# Tuning a minibinder against a WG repeat-containing protein

The target, a WG repeat-containing protein from a Bacteroidota bacterium: MLNRSFILINFLLASLLSYSQAMQGPDNVFIGTIKTNGTVLDETNKVIGKFNSDGTVLGKKFIVIGFVANDGHIENEAHKTVGTYKSIDGTVYDAENKQIGLITPDGTVKNQNGEIIGYAKEILGRWAAAYFFFLF

The starting binder, 76 residues long: SLESQKKFDALLEEFVAIFDNPSVSYERKIKVGKELLAAAKQMAKEDKKHEELYIQLMFVVHVFIEENEAKLAAAQ

The site has two parts. The target's N-terminal helix offers hydrophobic Leu8, Ile9, Leu12 and Leu13 to binder helices 1 and 3. Nearby target strands and loops, including Val47, Lys50 and Phe62, mainly meet helix 3. All structures and effects on binding here are a model's predictions, presumably reasonable but never measured. Every mutation is in the binder, and each variant is built from and compared with the best design so far.

## The outer surface and helix 3

What does p.Lys6Glu do in helix 1? Predicted affinity stays about level. Neither side chain holds a steady target contact, which probably explains why reversing the charge matters little, although binder Glu13 picks up target Leu8. Lys6 stays.

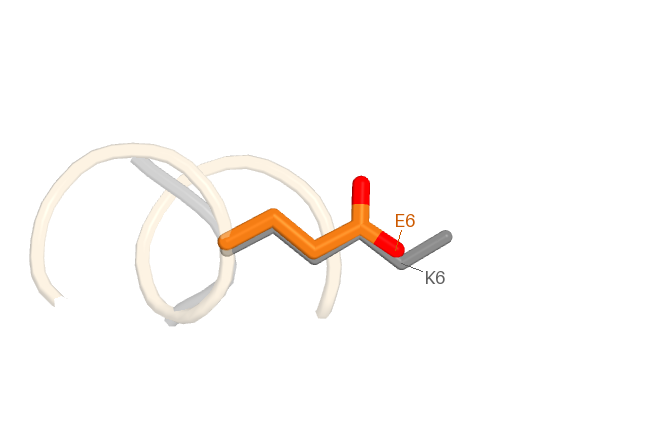
The p.Lys6Glu site, with the old side chain gray and the new one orange; target residues, blue in close-ups, are too distant to appear here. The close-ups each come from a single predicted structure, whose polar contacts are dashed; the text goes by what most predictions agree on, which may be fewer bonds.

How does p.Ile55Asp fare in helix 3? It brings a large predicted loss. Isoleucine rests against target Lys61, whereas aspartate only grazes it. Binder Glu51 also loses its salt bridge to Lys61, though Glu52 gains one to target Lys46. Nonpolar packing along the lysine seems more useful here than an opposite charge.

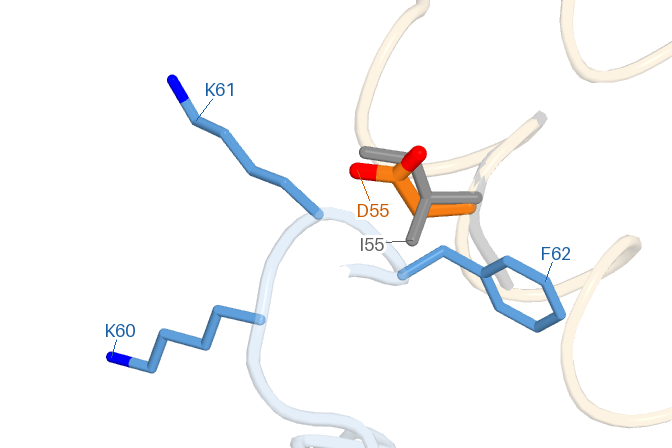
The p.Ile55Asp site beside target Lys60, Lys61 and Phe62.

What about p.Val63Thr, further along helix 3? Predicted affinity rises, and the mutation is kept. Threonine lies against target Asn37 and Lys50 as valine did, and its hydroxyl may suit these polar neighbours while preserving the branched shape. Binder Glu66 gains packing with target Ser53, while binder His62 leaves Lys50.

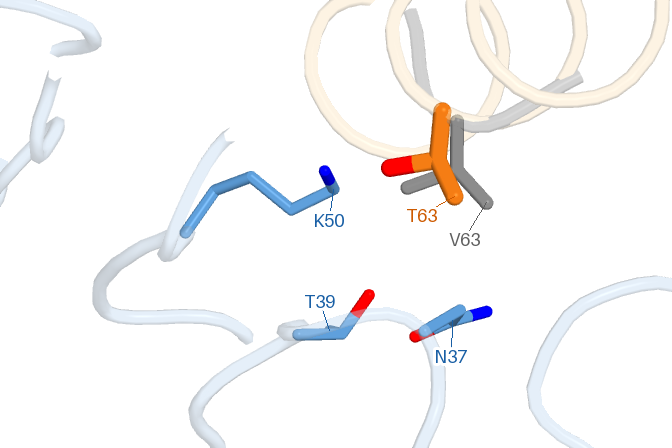
The p.Val63Thr site with target Asn37, Thr39 and Lys50.

With Thr63 in place, what does p.Lys6Glu do? Again there is no appreciable predicted change. Position 6 still has no lasting contact with the target, and lysine remains.

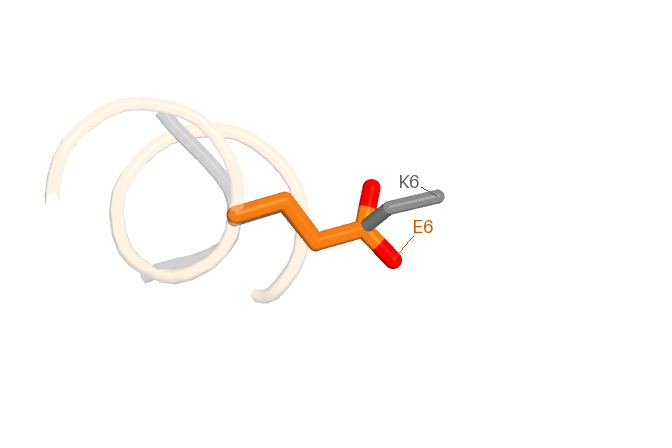
The p.Lys6Glu site, with no target residue near enough to draw.

Does p.Leu53Met, early in helix 3, make a difference? Predicted affinity holds about steady, so leucine is retained. Both side chains meet target Met1, Phe6 and Ile9, suggesting that this hydrophobic patch accepts either shape.

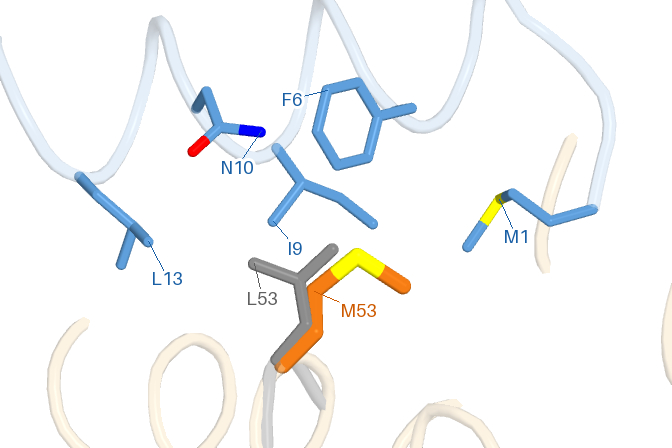
The p.Leu53Met site among target Met1, Phe6, Ile9 and Leu13.

## Around the target's strands and loops

What follows from p.Phe59Leu, midway along helix 3? The result is a predicted loss. Phenylalanine spans target Val47, Gly49, Lys50, Leu58 and Phe62; leucine keeps most of these but trades Lys50 for Ile48. A broad, flat ring probably covers this surface better.

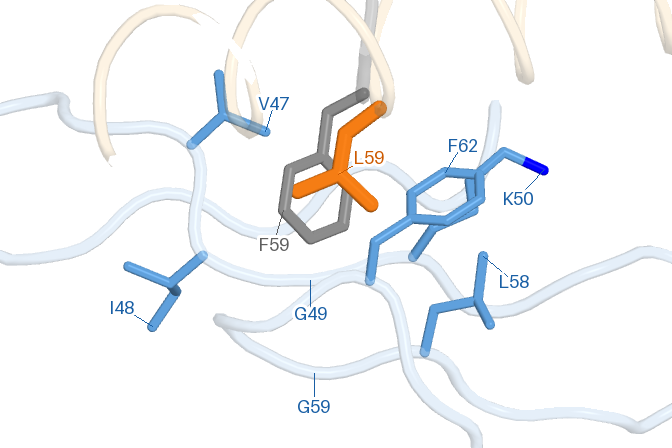
The p.Phe59Leu site against target Val47, Ile48, Gly49, Lys50, Leu58 and Phe62.

How do p.Val16Met, p.Leu53Asn and p.Phe59Glu fare together? Predicted affinity falls steeply, and the binder cannot be placed reliably. Val16 in helix 1 had touched target Leu8, Phe11 and Leu12, while Leu53 and Phe59 covered largely nonpolar patches. Making those two polar is a plausible cause, but the effects cannot be separated.

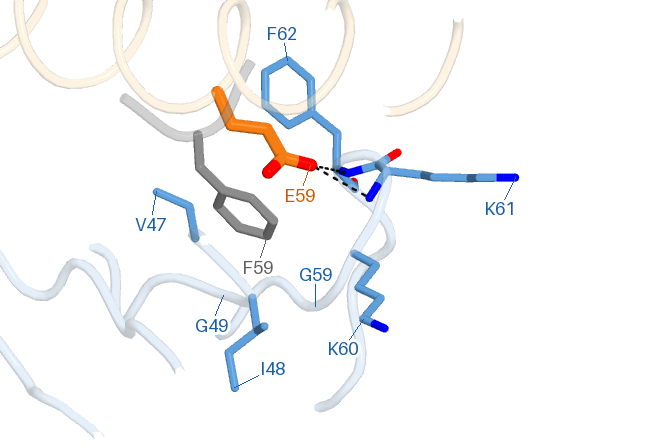
The p.Phe59Glu site near target Val47, Gly49, Lys60 and Phe62.

What does p.Leu37Thr do in helix 2? Predicted affinity falls. Threonine settles against target Phe62, which leucine only brushed, but binder Lys41 loses its contact with that ring. The exchange may be unfavourable, or threonine may support the helix less well.

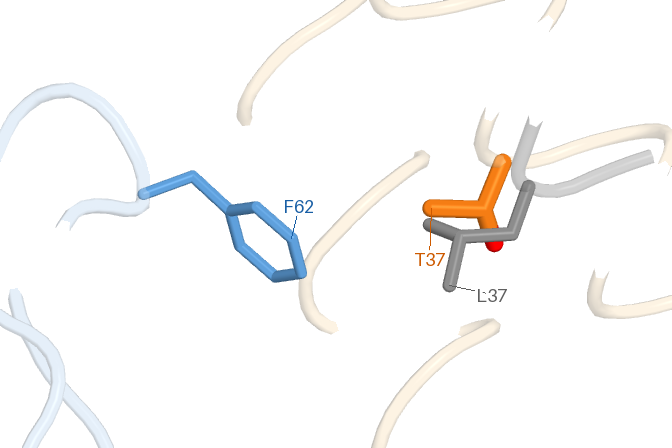
The p.Leu37Thr site beside target Phe62.

What happens when helix 3 takes p.Leu57Pro, p.Glu66Arg and p.Glu67Lys? A large predicted loss follows, with no trustworthy bound arrangement. Previously Leu57 touched target Ile9, Glu66 paired with target Lys50 and hydrogen-bonded to Ser53, and Glu67 hydrogen-bonded to target Asn37. Proline could disrupt the helix and the positive charges could repel Lys50; neither explanation is isolated.

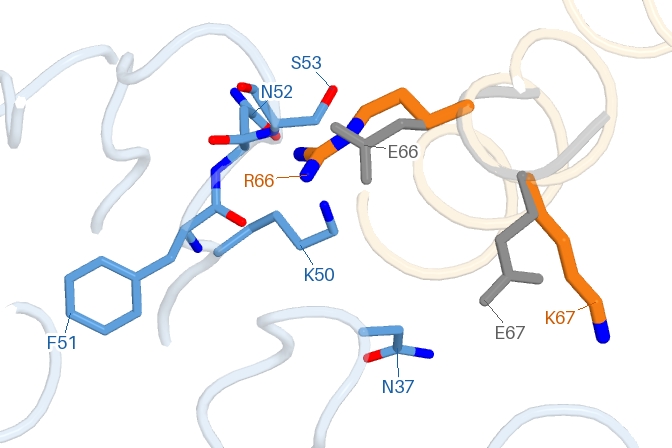
The p.Glu66Arg and p.Glu67Lys sites, laid onto the earlier design's pose, near target Asn37, Lys50 and Ser53.

How does p.Thr63Asn compare? It gives a predicted loss. Asparagine replaces packing against target Asn37 and Lys50 with hydrogen bonds to Thr39 and Lys50. Binder Glu66 loses packing with target Ser53, and binder Glu67 its bond to Asn37. The compact, branched shape apparently matters more than these new bonds.

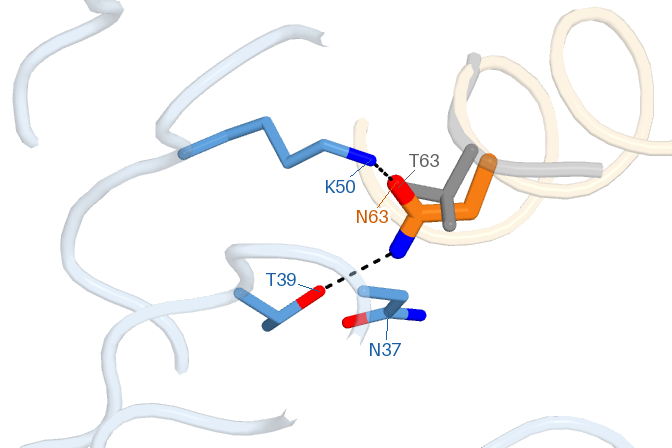
The p.Thr63Asn site with target Asn37, Thr39 and Lys50.

And p.Phe59Val? Predicted affinity falls sharply. Valine reaches target Val47, Lys50 and Phe62 but misses Gly49 and Leu58, so it is probably too small. Binder Gln56 and Glu67 also lose hydrogen bonds, although Thr63 gains one to target Lys50.

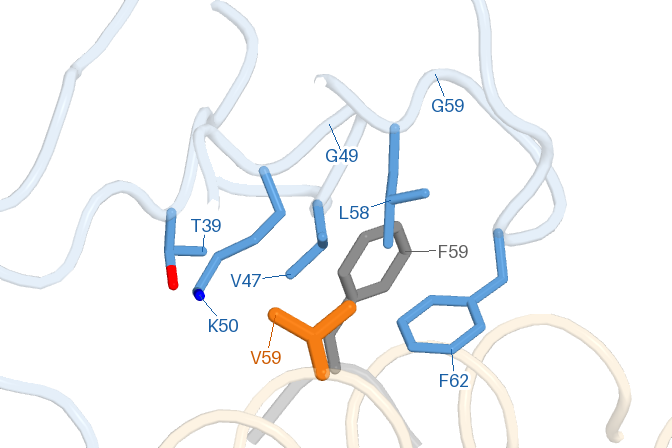
The p.Phe59Val site facing target Val47, Gly49, Lys50, Leu58 and Phe62.

What comes of p.Gln56Phe, one turn earlier in helix 3? The predicted loss is large. Glutamine lies against target Leu13, Lys46 and Val47 and hydrogen-bonds to the Val47 backbone. Phenylalanine adds target Leu17 but gives up Lys46 and cannot make that bond, which likely helps position the helix. Binder Glu67 loses its bond to target Asn37 too.

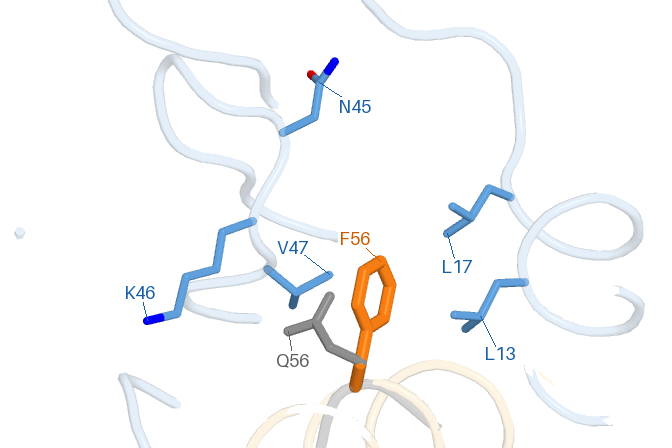
The p.Gln56Phe site among target Leu13, Leu17, Lys46 and Val47.

How does a variant with p.Phe8Tyr, p.Met58Trp and p.Phe59Ala do? Predicted affinity falls a long way, leaving the binder's placement uncertain. Phe8 in helix 1 had met target Ile9, and Met58 in helix 3 target Phe62. Removing the Phe59 ring is a likely contributor, though the two enlarged side chains may also interfere.

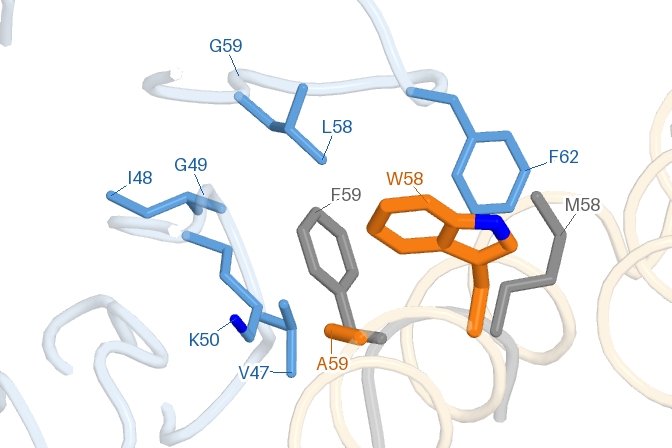
The p.Phe59Ala and p.Met58Trp sites near target Val47, Leu58 and Phe62.

What about p.Asp47Phe, in a binder loop, with p.Gln56Trp and p.Phe59Tyr? Together they cause a large predicted loss. The binder shifts: Trp56 and Tyr59 leave target Val47 for a surface including Leu17, Ala22 and Phe30, and contacts with target Lys61 disappear. Position 47 loses its faint touch on target Met1. Added bulk may spoil the original fit, but tyrosine's own effect is unknown.

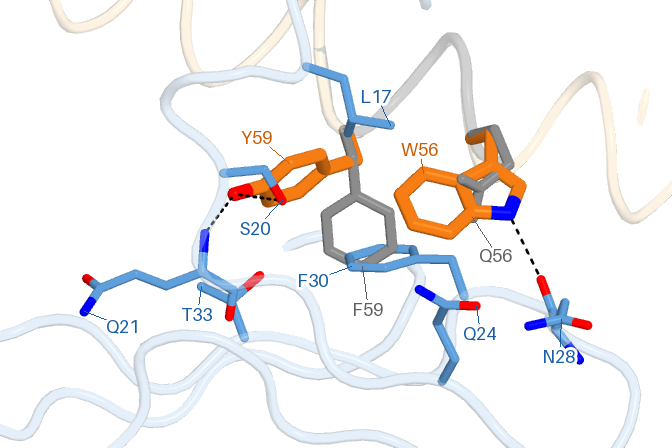
The p.Phe59Tyr and p.Gln56Trp sites, with the old binder laid onto the new pose, near target Leu17, Gln24, Asn28 and Phe30.

What does p.His62Asp do in helix 3? Predicted affinity falls. Histidine touches target Asn52 and Phe62 and hydrogen-bonds to Asn52. Aspartate retains only Phe62, perhaps because it is too short to span both.

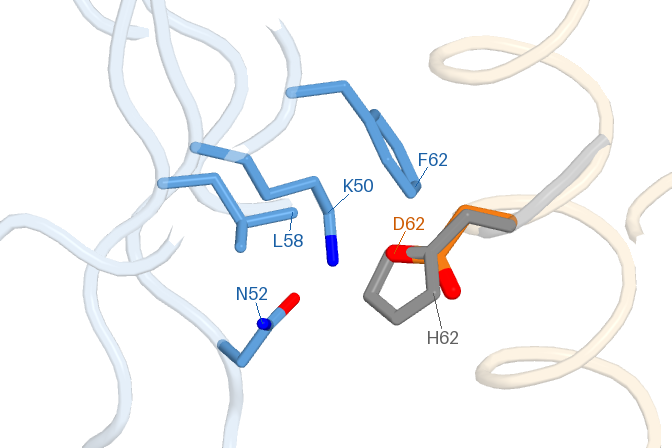
The p.His62Asp site with target Lys50, Asn52, Leu58 and Phe62.

## Along the target's N-terminal helix

How do p.Leu36Phe, p.Glu52Asp and p.Leu57Val work in combination? They yield a predicted gain, and all three are carried forward. Phe36 in helix 2 reaches target Leu12, and Asp52 in helix 3 forms a salt bridge with target Lys46; neither predecessor had a steady contact. Val57 still meets target Ile9, and binder Phe59 adds target Lys60. The new contacts may help, but no single mutation can be credited.

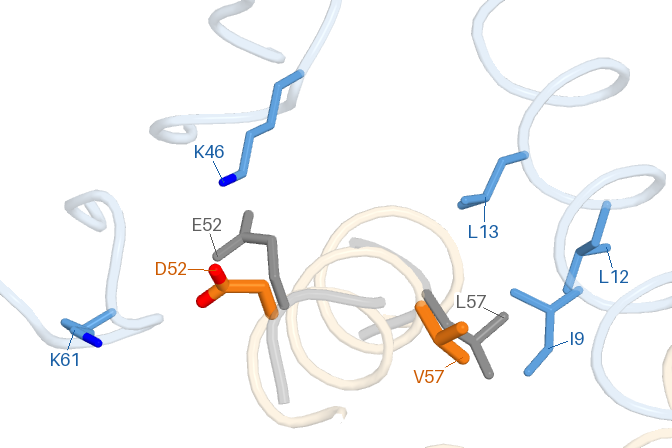
The p.Leu57Val and p.Glu52Asp sites with target Ile9, Leu12, Lys46 and Lys61.

What is the effect of p.Phe19Lys in helix 1? Predicted affinity rises, making this the best design so far. Phenylalanine touched target Phe11, Leu12, Ser15 and Leu16, while lysine keeps only Leu12. Binder Val60 also loses target Leu13 and Leu17. These contacts do not explain the gain.

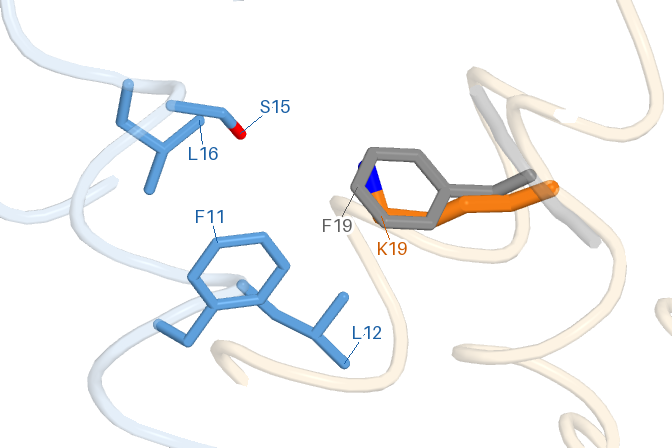
The p.Phe19Lys site beside target Phe11, Leu12, Ser15 and Leu16.

## The strand surface and helix 1

What happens with p.Phe59Asn? A large predicted loss results, and no dependable complex emerges. With only this mutation present, a small polar amide appears unable to replace the ring's packing across target Val47, Gly49, Leu58 and Phe62.

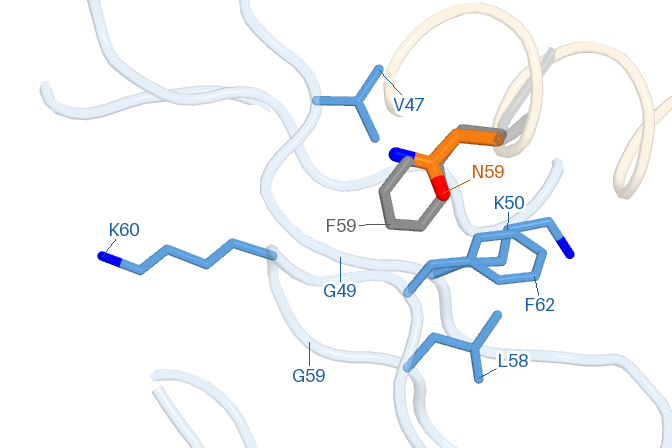
The p.Phe59Asn site, laid onto the earlier design's pose, near target Val47, Gly49, Leu58 and Phe62.

How do p.Gln5Met and p.Phe15His in helix 1 fare with p.Phe59His? Predicted affinity falls heavily. The binder shifts, with position 5 moving from a graze of target Met1 to Arg4, and position 15 from target Leu12 to Phe11. His59 hydrogen-bonds to the backbone of target Gly59 and Lys60 but loses Lys50 and Leu58. Making two nonpolar rings polar may be responsible, though their shares are unknown.

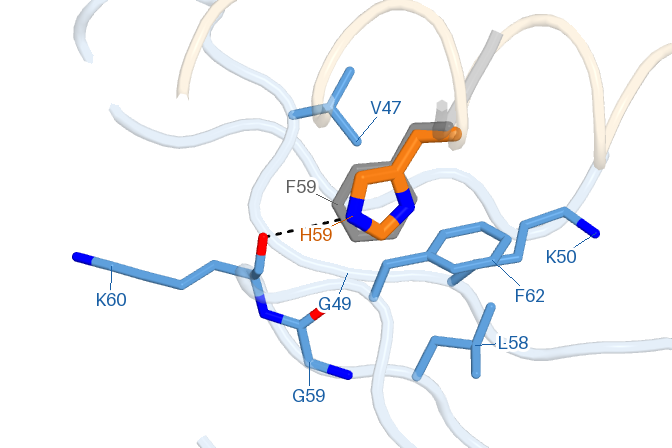
The p.Phe59His site with target Val47, Leu58, Gly59, Lys60 and Phe62.

## The whole interface

The best design overall: SLESQKKFDALLEEFVAIKDNPSVSYERKIKVGKEFLAAAKQMAKEDKKHEDLYIQVMFVVHTFIEENEAKLAAAQ

It carries p.Phe19Lys, p.Leu36Phe, p.Glu52Asp, p.Leu57Val and p.Val63Thr, with a large predicted gain over the start and a confidently modelled interface. The contacts first seen for Phe36 and Asp52 are not among its steady ones, so their roles remain uncertain.

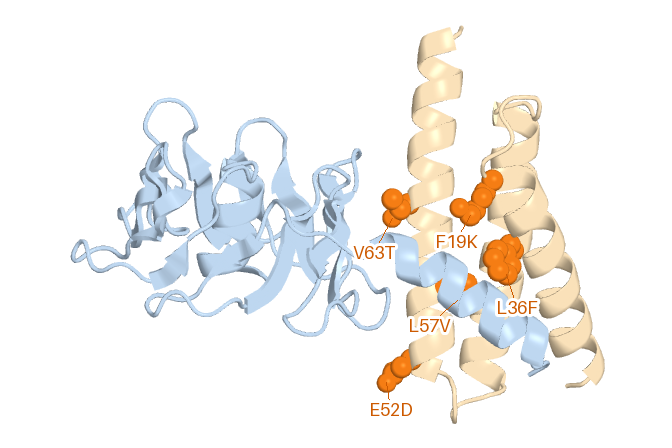
The final complex, with the target pale blue, the binder pale orange and side chains that differ from the start as orange spheres.

On the target's strands and loops, the predictions favour phenylalanine at binder position 59, glutamine at 56 to bond with the target Val47 backbone, and nonpolar isoleucine at 55 against target Lys61. They prefer histidine to aspartate at 62, threonine to valine or asparagine at 63, and leucine to threonine at 37. Binder Glu66 pairs with target Lys50, though it is never tested alone.

Along the target's helix, the modelled interface uses the binder's hydrophobic Phe8, Leu12, Phe15, Val16, Leu53 and Val57. Methionine serves about equally at 53, and lysine is preferred to phenylalanine at 19. The predictions argue against smaller or polar residues at 59, an aromatic ring at 56 and aspartate at 55, and, less certainly, against proline within helix 3 or positive charges at 66 and 67.